# Side-chain swaps in a minibinder against a DUF4440 protein

The target is a DUF4440 domain-containing protein from Methylophilaceae: MTNSDFNAVATQLNQAWDAAFNVKDHAQVVSFYDDEATVLPAGAGQVNGKDALLTFWQGAIASGIVDHKLELIHAEADGNLAFQRGHWSAAVVNAEGQRQSFSGNVHLLYRKQADGNWKLLSHIWN

The starting binder has 65 residues: DEEEREFLREQLREAEEDIEQLRRLLERDDEPSEEFKEKFLYYIREFLLQIVASELREFRRQRRQ

Here is the predicted structure of the unmutated complex.
């Protein structure tokens, strides 16, 4: 797979991840991760494996995070591994309806599965 | 000062542990080139160092208050 081919795949993966998060389906969000995935959230410790990821993403949704968007900056693939560097944005809406926006940088590592699909192996943001 | 140096050492140790974990995951797979793996690790190291710098600035800010 060429790098330009993976740019399209990463864009589609970003869109699918955003859609799942934004409809508040934490189980679907976790389905994008490899069984060995590690998440490194800004200012928090590692989240390893799918059980911990379910709890983590359920918590993020419950905290009021909305309007999540991943924007691709750069992606590369070589064999069964790929990564992207990107920019994320989101908002938090408090109980009174007040909105505060956040953004930062993100790094994503993917591993190709036996069925040909790509799953997140590492997800790090600031 | 000594508190800042201790804070920095701990943050750098944590970053290096994260990088080593990722290196071990990459080493399980021999299909991608070593060049690809080293490029990924380079970008991750740069990224984690930016996080450490941000944490140090916050540490300094809190101590000034």
């Amino acid at each position: 797979m060429t790098n330009s081919d993976f740019n399209a795949v990463a864009t589609q993966l970003n869109q699918a991840w955003d859609a799942a998060f934004n409809v508040k389906d934490h189980a679907q969000v976790v389905s994008f991760y490899d069984d060995e995935a590690t998440v490194l959230p800004a200012g928090a410790g590692q989240v390893n494996g799918k059980d911990a990821l379910l709890t983590f993403w359920q918590g993020a949704i419950a905290s009021g995070i909305v309007d999540h968007k991943l924007e691709l900056i750069h992606a590369e693939a070589d064999g069964n591994l790929a990564f992207q560097r990107g920019h994320w944005s989101a908002a938090v809406v408090n109980a009174e309806g007040q909105r505060q926006s956040f953004s930062g940088n993100v790094h994503l590592l993917y591993r190709k599965q036996a069925d040909g699909n790509w799953k997140l192996l590492s997800h790090i943001w600031n | 000062d000594e508190e800042e140096r201790e804070f920095l050492r701990e943050q750098l140790r944590e970053a290096e542990e994260d990088i080593e974990q990722l290196r071990r995951l990459l080493e399980r797979d021999d299909e991608p080139s070593e060049e690809f793996k080293e490029k990924f690790l380079y970008y991750i190291r740069e990224f984690l160092l930016q996080i450490v710098a941000s944490e140090l600035r916050e540490f300094r800010r809190q101590r000034r208050q």

The site lies mostly on the target's strands, where Leu81, Phe83, Leu109, Leu121 and Ile124 offer hydrophobic surface among polar residues such as Glu36, Gln46, Glu76 and Asp78. The binder meets it with two helices and their connecting loop. All structures and binding outcomes here are computed, and none comes from measurement.

Variant 1. S33Q changes a loop serine that hydrogen-bonds to target Asp78, and F40S removes a helix 2 ring resting on target Phe83 and Leu109. Predicted affinity goes up, and this becomes the running best. Gln33 keeps only the backbone bond, and Ser40 makes little contact, while binder Leu22 settles against target Leu109 and Leu121. That repacking may help, but neither swap can be credited alone.

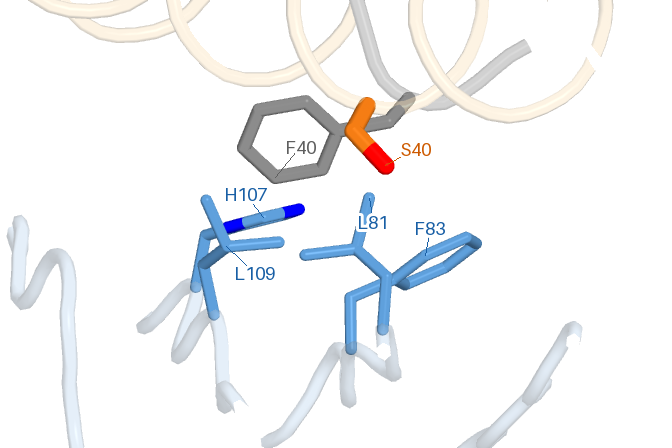
F40S beside target Leu81, Phe83, His107 and Leu109, with the old side chain gray, the new one orange and target residues blue. Dashes in these pictures mark polar contacts in a single prediction; some don't hold up in repeat predictions, and the text doesn't count them.

Variant 2. L25M replaces a helix 1 leucine lying against target Glu36, and K39R replaces a helix 2 lysine that pairs with target Glu76 and touches Phe83. The pair is a predicted setback. Met25 adds target Leu121, and Arg39 keeps the salt bridge but leaves Phe83. Binder Leu22 also loses its hydrophobic contacts, which may outweigh the gains.

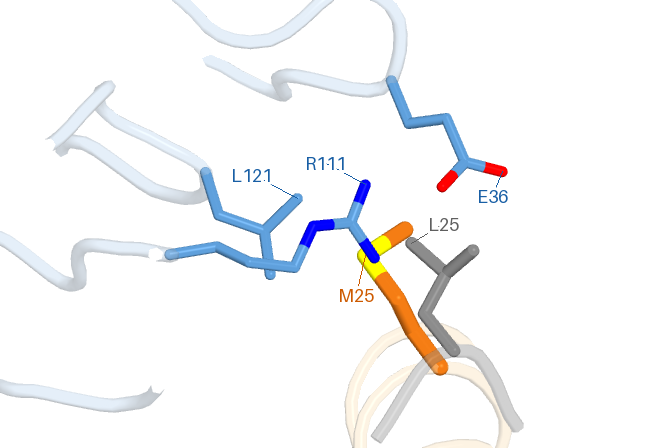
L25M with target Glu36, Arg111 and Leu121.

Variant 3. E55L replaces a helix 2 glutamate that only grazes target Gly43 and Ala44. Once it is made, the modelled interaction stays about as strong as in the running best, which is kept. Leu55 lies against Gly43, but a glycine probably offers too little surface to reward it.

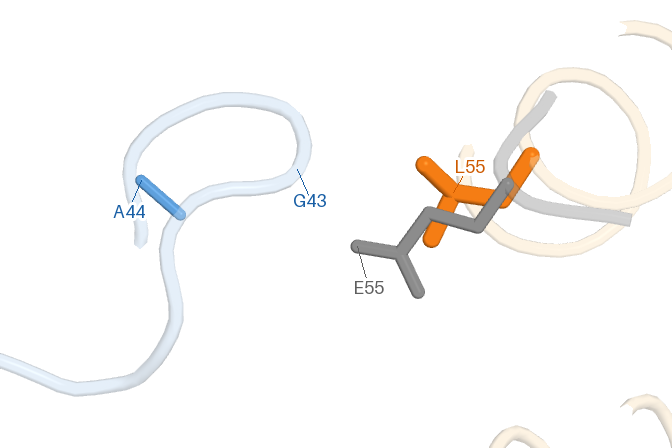
E55L near target Gly43 and Ala44.

Variant 4. D18A removes a helix 1 hydrogen bond to target Gln46. F36E puts an acid in place of the helix 2 ring lying across target Glu76, Ala77, Asp78, Leu81, Ala82 and Phe83. Of the two designs, the running best is predicted to bind far better. The variant finds no reliable placement. Charge repulsion from Glu76 and Asp78 is plausible, though D18A may contribute.

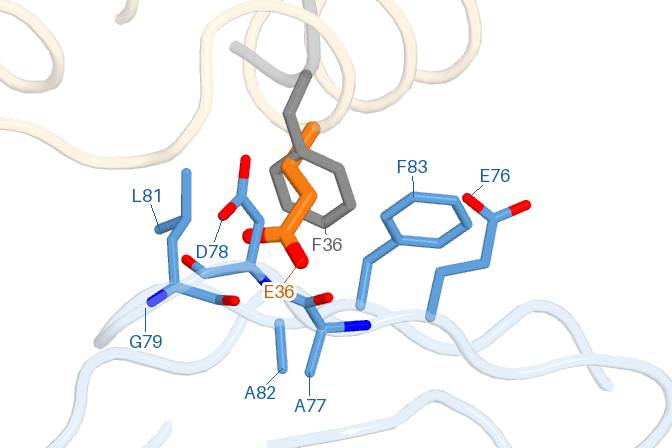
F36E laid onto the earlier design's pose, with target Glu76, Asp78, Leu81 and Phe83 among the residues drawn.

Variant 5. L26Y enlarges a helix 1 leucine that touches target Leu81. Predicted affinity goes down. Tyr26 reaches target Leu109 as well, but binder Leu22, Leu25 and Ile51 lose contact with target Leu121, Glu36 and Ile124, respectively. The ring may make room for itself at their expense.

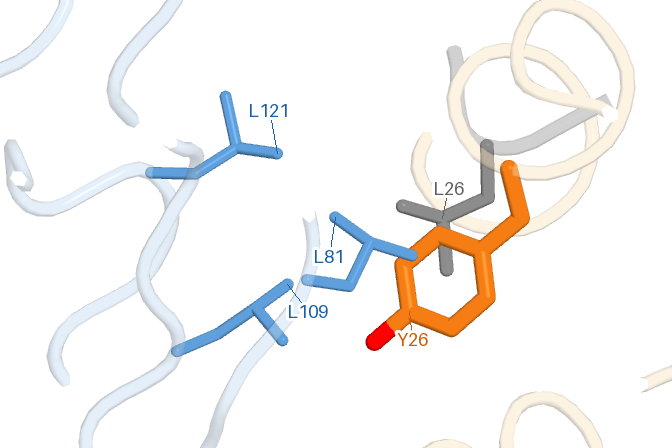
L26Y with target Leu81, Leu109 and Leu121.

Variant 6. S40Y puts a ring where serine skims target Leu81, Phe83, His107 and Leu109, and I44A trims a helix 2 isoleucine resting on His107. In the prediction, this amounts to a setback. Tyr40 covers Phe83, His107 and Leu109 and hydrogen-bonds to target Ser122, but Ala44 hardly reaches His107 or Ile124. The lost isoleucine packing may cost more than the ring supplies.

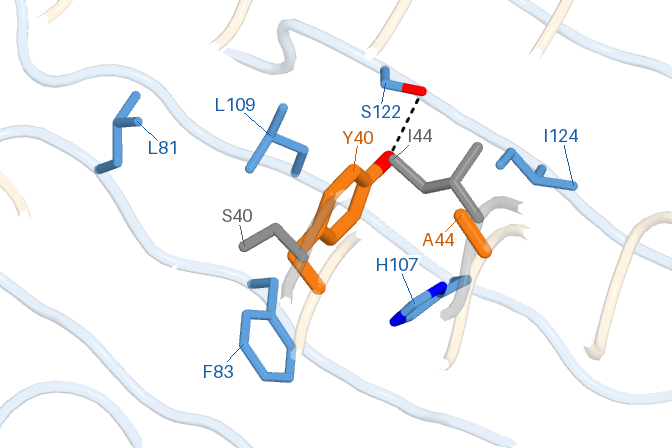
S40Y and I44A with target Leu81, Phe83, His107, Leu109, Ser122 and Ile124.

Variant 7. R28L removes a helix 1 arginine that forms a salt bridge with target Glu36, though close to the like charge of Arg111. S40G deletes the lightly touching serine side chain. With both made, the modelled interaction is severely undermined. Leu28 holds no lasting contact, and Gly40 scarcely meets the target. The missing salt bridge and glycine's tendency to loosen a helix are both possible causes.

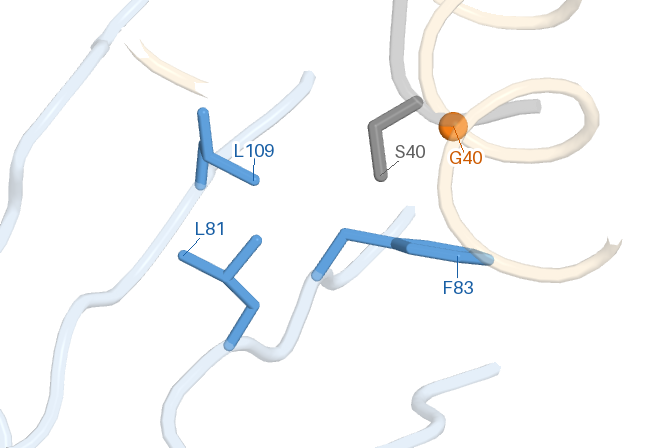
S40G with target Leu81, Phe83 and Leu109.

Variant 8. D18E lengthens the acid bonded to target Gln46, and F36S shrinks the ring covering the target patch from Glu76 to Phe83. The running best is by far the better predicted binder, and the variant has no dependable pose. Serine adds no charge, so losing the ring could be damaging in itself, although D18E is not separated out.

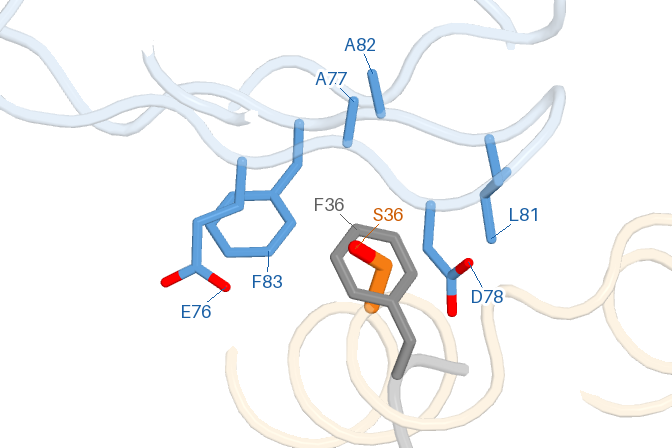
F36S laid onto the earlier design's pose, with target Glu76, Ala77, Asp78, Leu81, Ala82 and Phe83.

Variant 9. S40Y alone replaces the serine that brushes target Leu81, Phe83, His107 and Leu109. Predicted affinity rises sharply, and the swap is carried forward. Tyr40 packs against Phe83 and Leu109, probably filling space that serine leaves open. Helix 1 contacts shift too, with binder Leu26 taking over target Leu109 from Leu22. Variant 6 differs only by I44A, which places its setback on that swap. The contacts do not explain why tyrosine does well when the original phenylalanine, touching the same residues, was dispensable in variant 1.

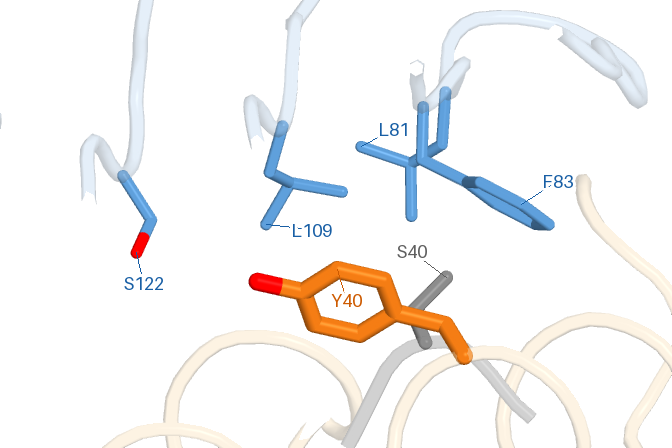
S40Y with target Leu81, Phe83, Leu109 and Ser122.

Variant 10. L22F enlarges a helix 1 leucine now only just reaching target Ser122 and Ile124, and L26Q makes the residue on target Leu109 polar. The computed result is a major setback. No trustworthy pose emerges. Crowding by Phe22 or the loss of Leu26's hydrophobic contact could be responsible.

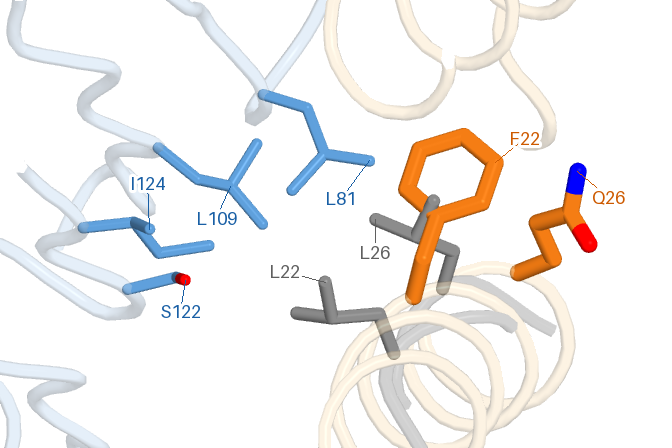
L22F and L26Q with target Leu81, Leu109, Ser122 and Ile124.

Variant 11. L22Q puts an amide in place of that same leucine at the edge of target Ser122 and Ile124. The predicted strength of the interaction is preserved, and the running best stays. Gln22 hydrogen-bonds to Ser122 and packs against Ile124. The new bond may merely repay the cost of taking the amide out of water.

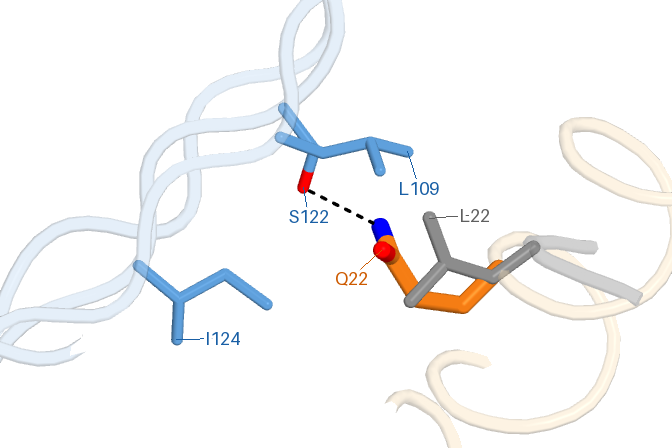
L22Q with target Leu109, Ser122 and Ile124.

Variant 12. F36K, alone, puts a positive charge in place of the ring lying on target Glu76, Asp78, Leu81, Phe83 and their neighbours. Between the two, the prediction overwhelmingly favors the running best. The variant cannot be placed with confidence. Despite the nearby acids, this patch seems to need a broad nonpolar face more than an opposite charge.

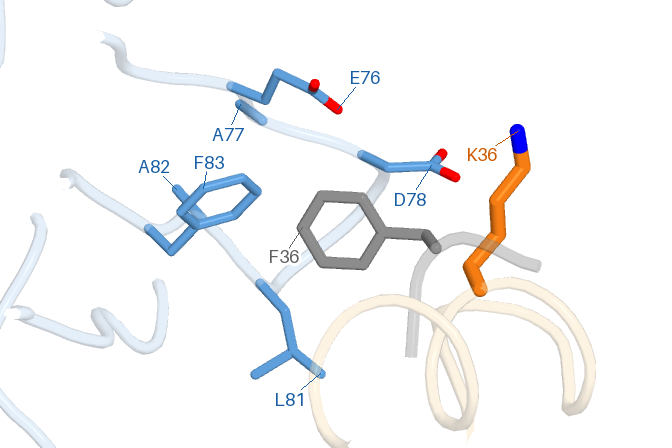
F36K with target Glu76, Ala77, Asp78, Leu81, Ala82 and Phe83.

Variant 13. P32L replaces the loop proline that sits against target Asp78 and Leu81. Predicted affinity drops steeply. Leu32 touches the same residues, but binder Asp29 lets go of target Asn80 and Leu81, and binder Glu31 leaves target Gly79. Proline's rigid backbone probably holds the loop in the shape those contacts require.

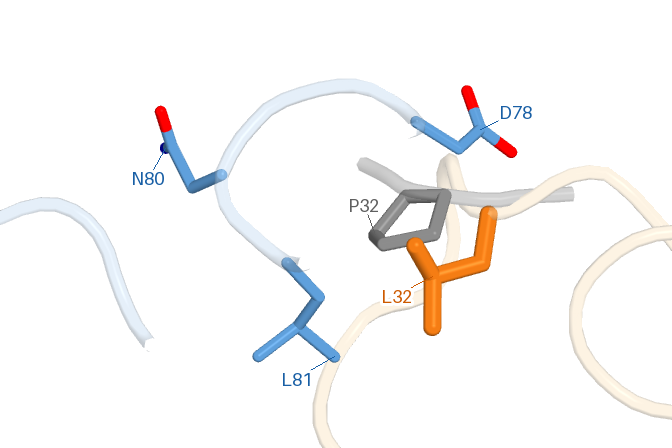
P32L with target Asp78, Asn80 and Leu81.

Variant 14. F36H substitutes a smaller, polar ring for the phenylalanine spanning the target's Glu76 to Phe83 patch. It comes out as a large predicted setback. Again there is no reliable pose. A flat ring is apparently not enough, and phenylalanine's size and hydrophobicity may both matter.

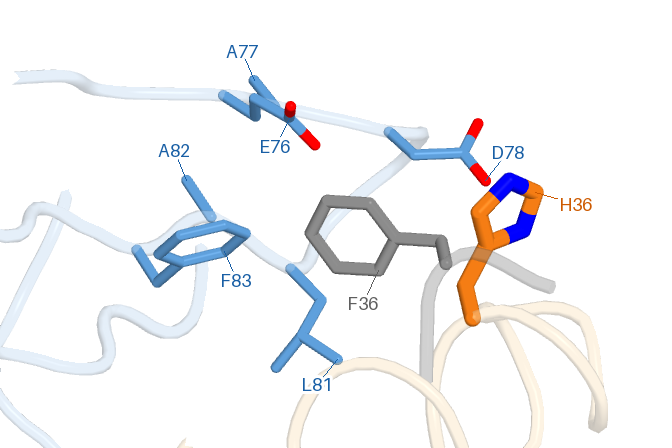
F36H with target Glu76, Ala77, Asp78, Leu81, Ala82 and Phe83.

Variant 15. D18M replaces the aspartate that touches target Leu40 and hydrogen-bonds to Gln46. D29E lengthens the loop acid that bonds to target Asn80 and touches Leu81. Once both are made, the modelled interaction is strengthened, giving a new running best. Met18 packs against target Thr38, Gln46 and Ile124. Glu29 keeps the old contacts and reaches a salt bridge with target Arg111, while binder Glu31 gains a bond to the Asn80 backbone. Either the added packing or the charge pairing could account for the gain.

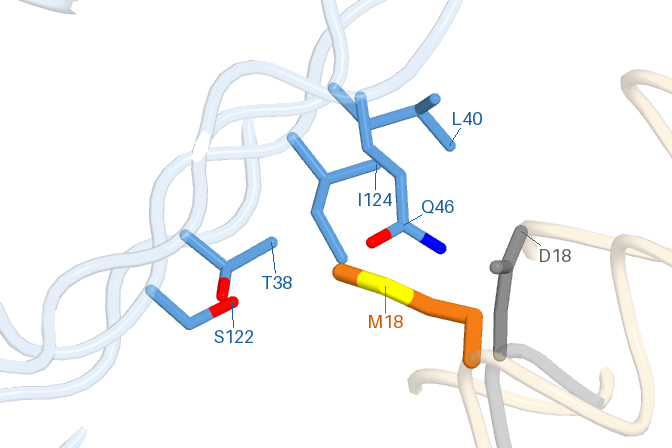
D18M with target Thr38, Leu40, Gln46, Ser122 and Ile124.

Variant 16. M18F replaces the methionine on target Thr38, Gln46 and Ile124, and F36E exchanges the ring on the Glu76 to Phe83 patch for an acid. Of the two designs, the running best is expected to bind far better. Phe18 adds target Leu40, but binder Glu36 touches only target Asp78, and binder Glu29 loses Asn80 and Leu81. Given the lone swaps at position 36, F36E is the likelier cause.

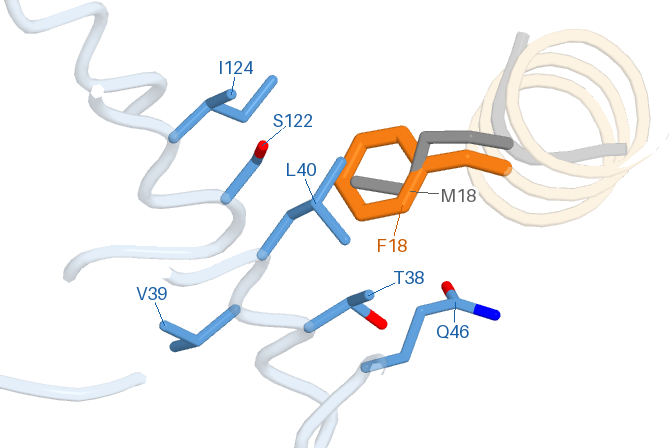
M18F with target Thr38, Val39, Leu40, Gln46, Ser122 and Ile124.

The best design overall is variant 15, carrying D18M, D29E, S33Q and F40Y relative to the start. It is predicted to bind far better than the start, with a confidently modelled interface: DEEEREFLREQLREAEEMIEQLRRLLEREDEPQEEFKEKYLYYIREFLLQIVASELREFRRQRRQ

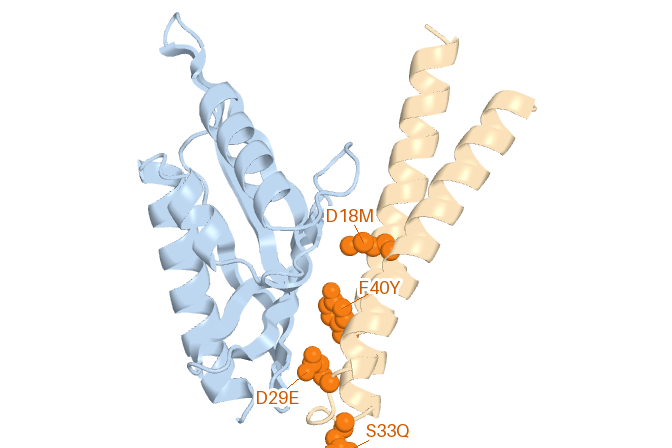
The final complex, with the target pale blue, the binder pale orange and side chains that differ from the start as orange spheres.

The predictions favor a hydrophobic face on helix 2: Phe36 on the target patch around Leu81 and Phe83, Tyr40 on target Phe83 and Leu109, and Ile44 on target His107 and Ile124. Binder Tyr43, Phe47 and Ile51 extend that face but are untested. In the loop, they favor rigid Pro32.

Around this core, they favor Met18 and Glu29 as a pair, supplying nonpolar packing near target Ile124 and an acid that reaches target Arg111. Binder Leu25, Leu26 and the salt-bridging Arg28 and Lys39 are best kept, although only Leu26 is changed in isolation. Glutamine at 22 and leucine at 55 are tolerated without predicted benefit. The changes to avoid are charged or polar residues at 36, alanine at 44, leucine at 32 and tyrosine at 26.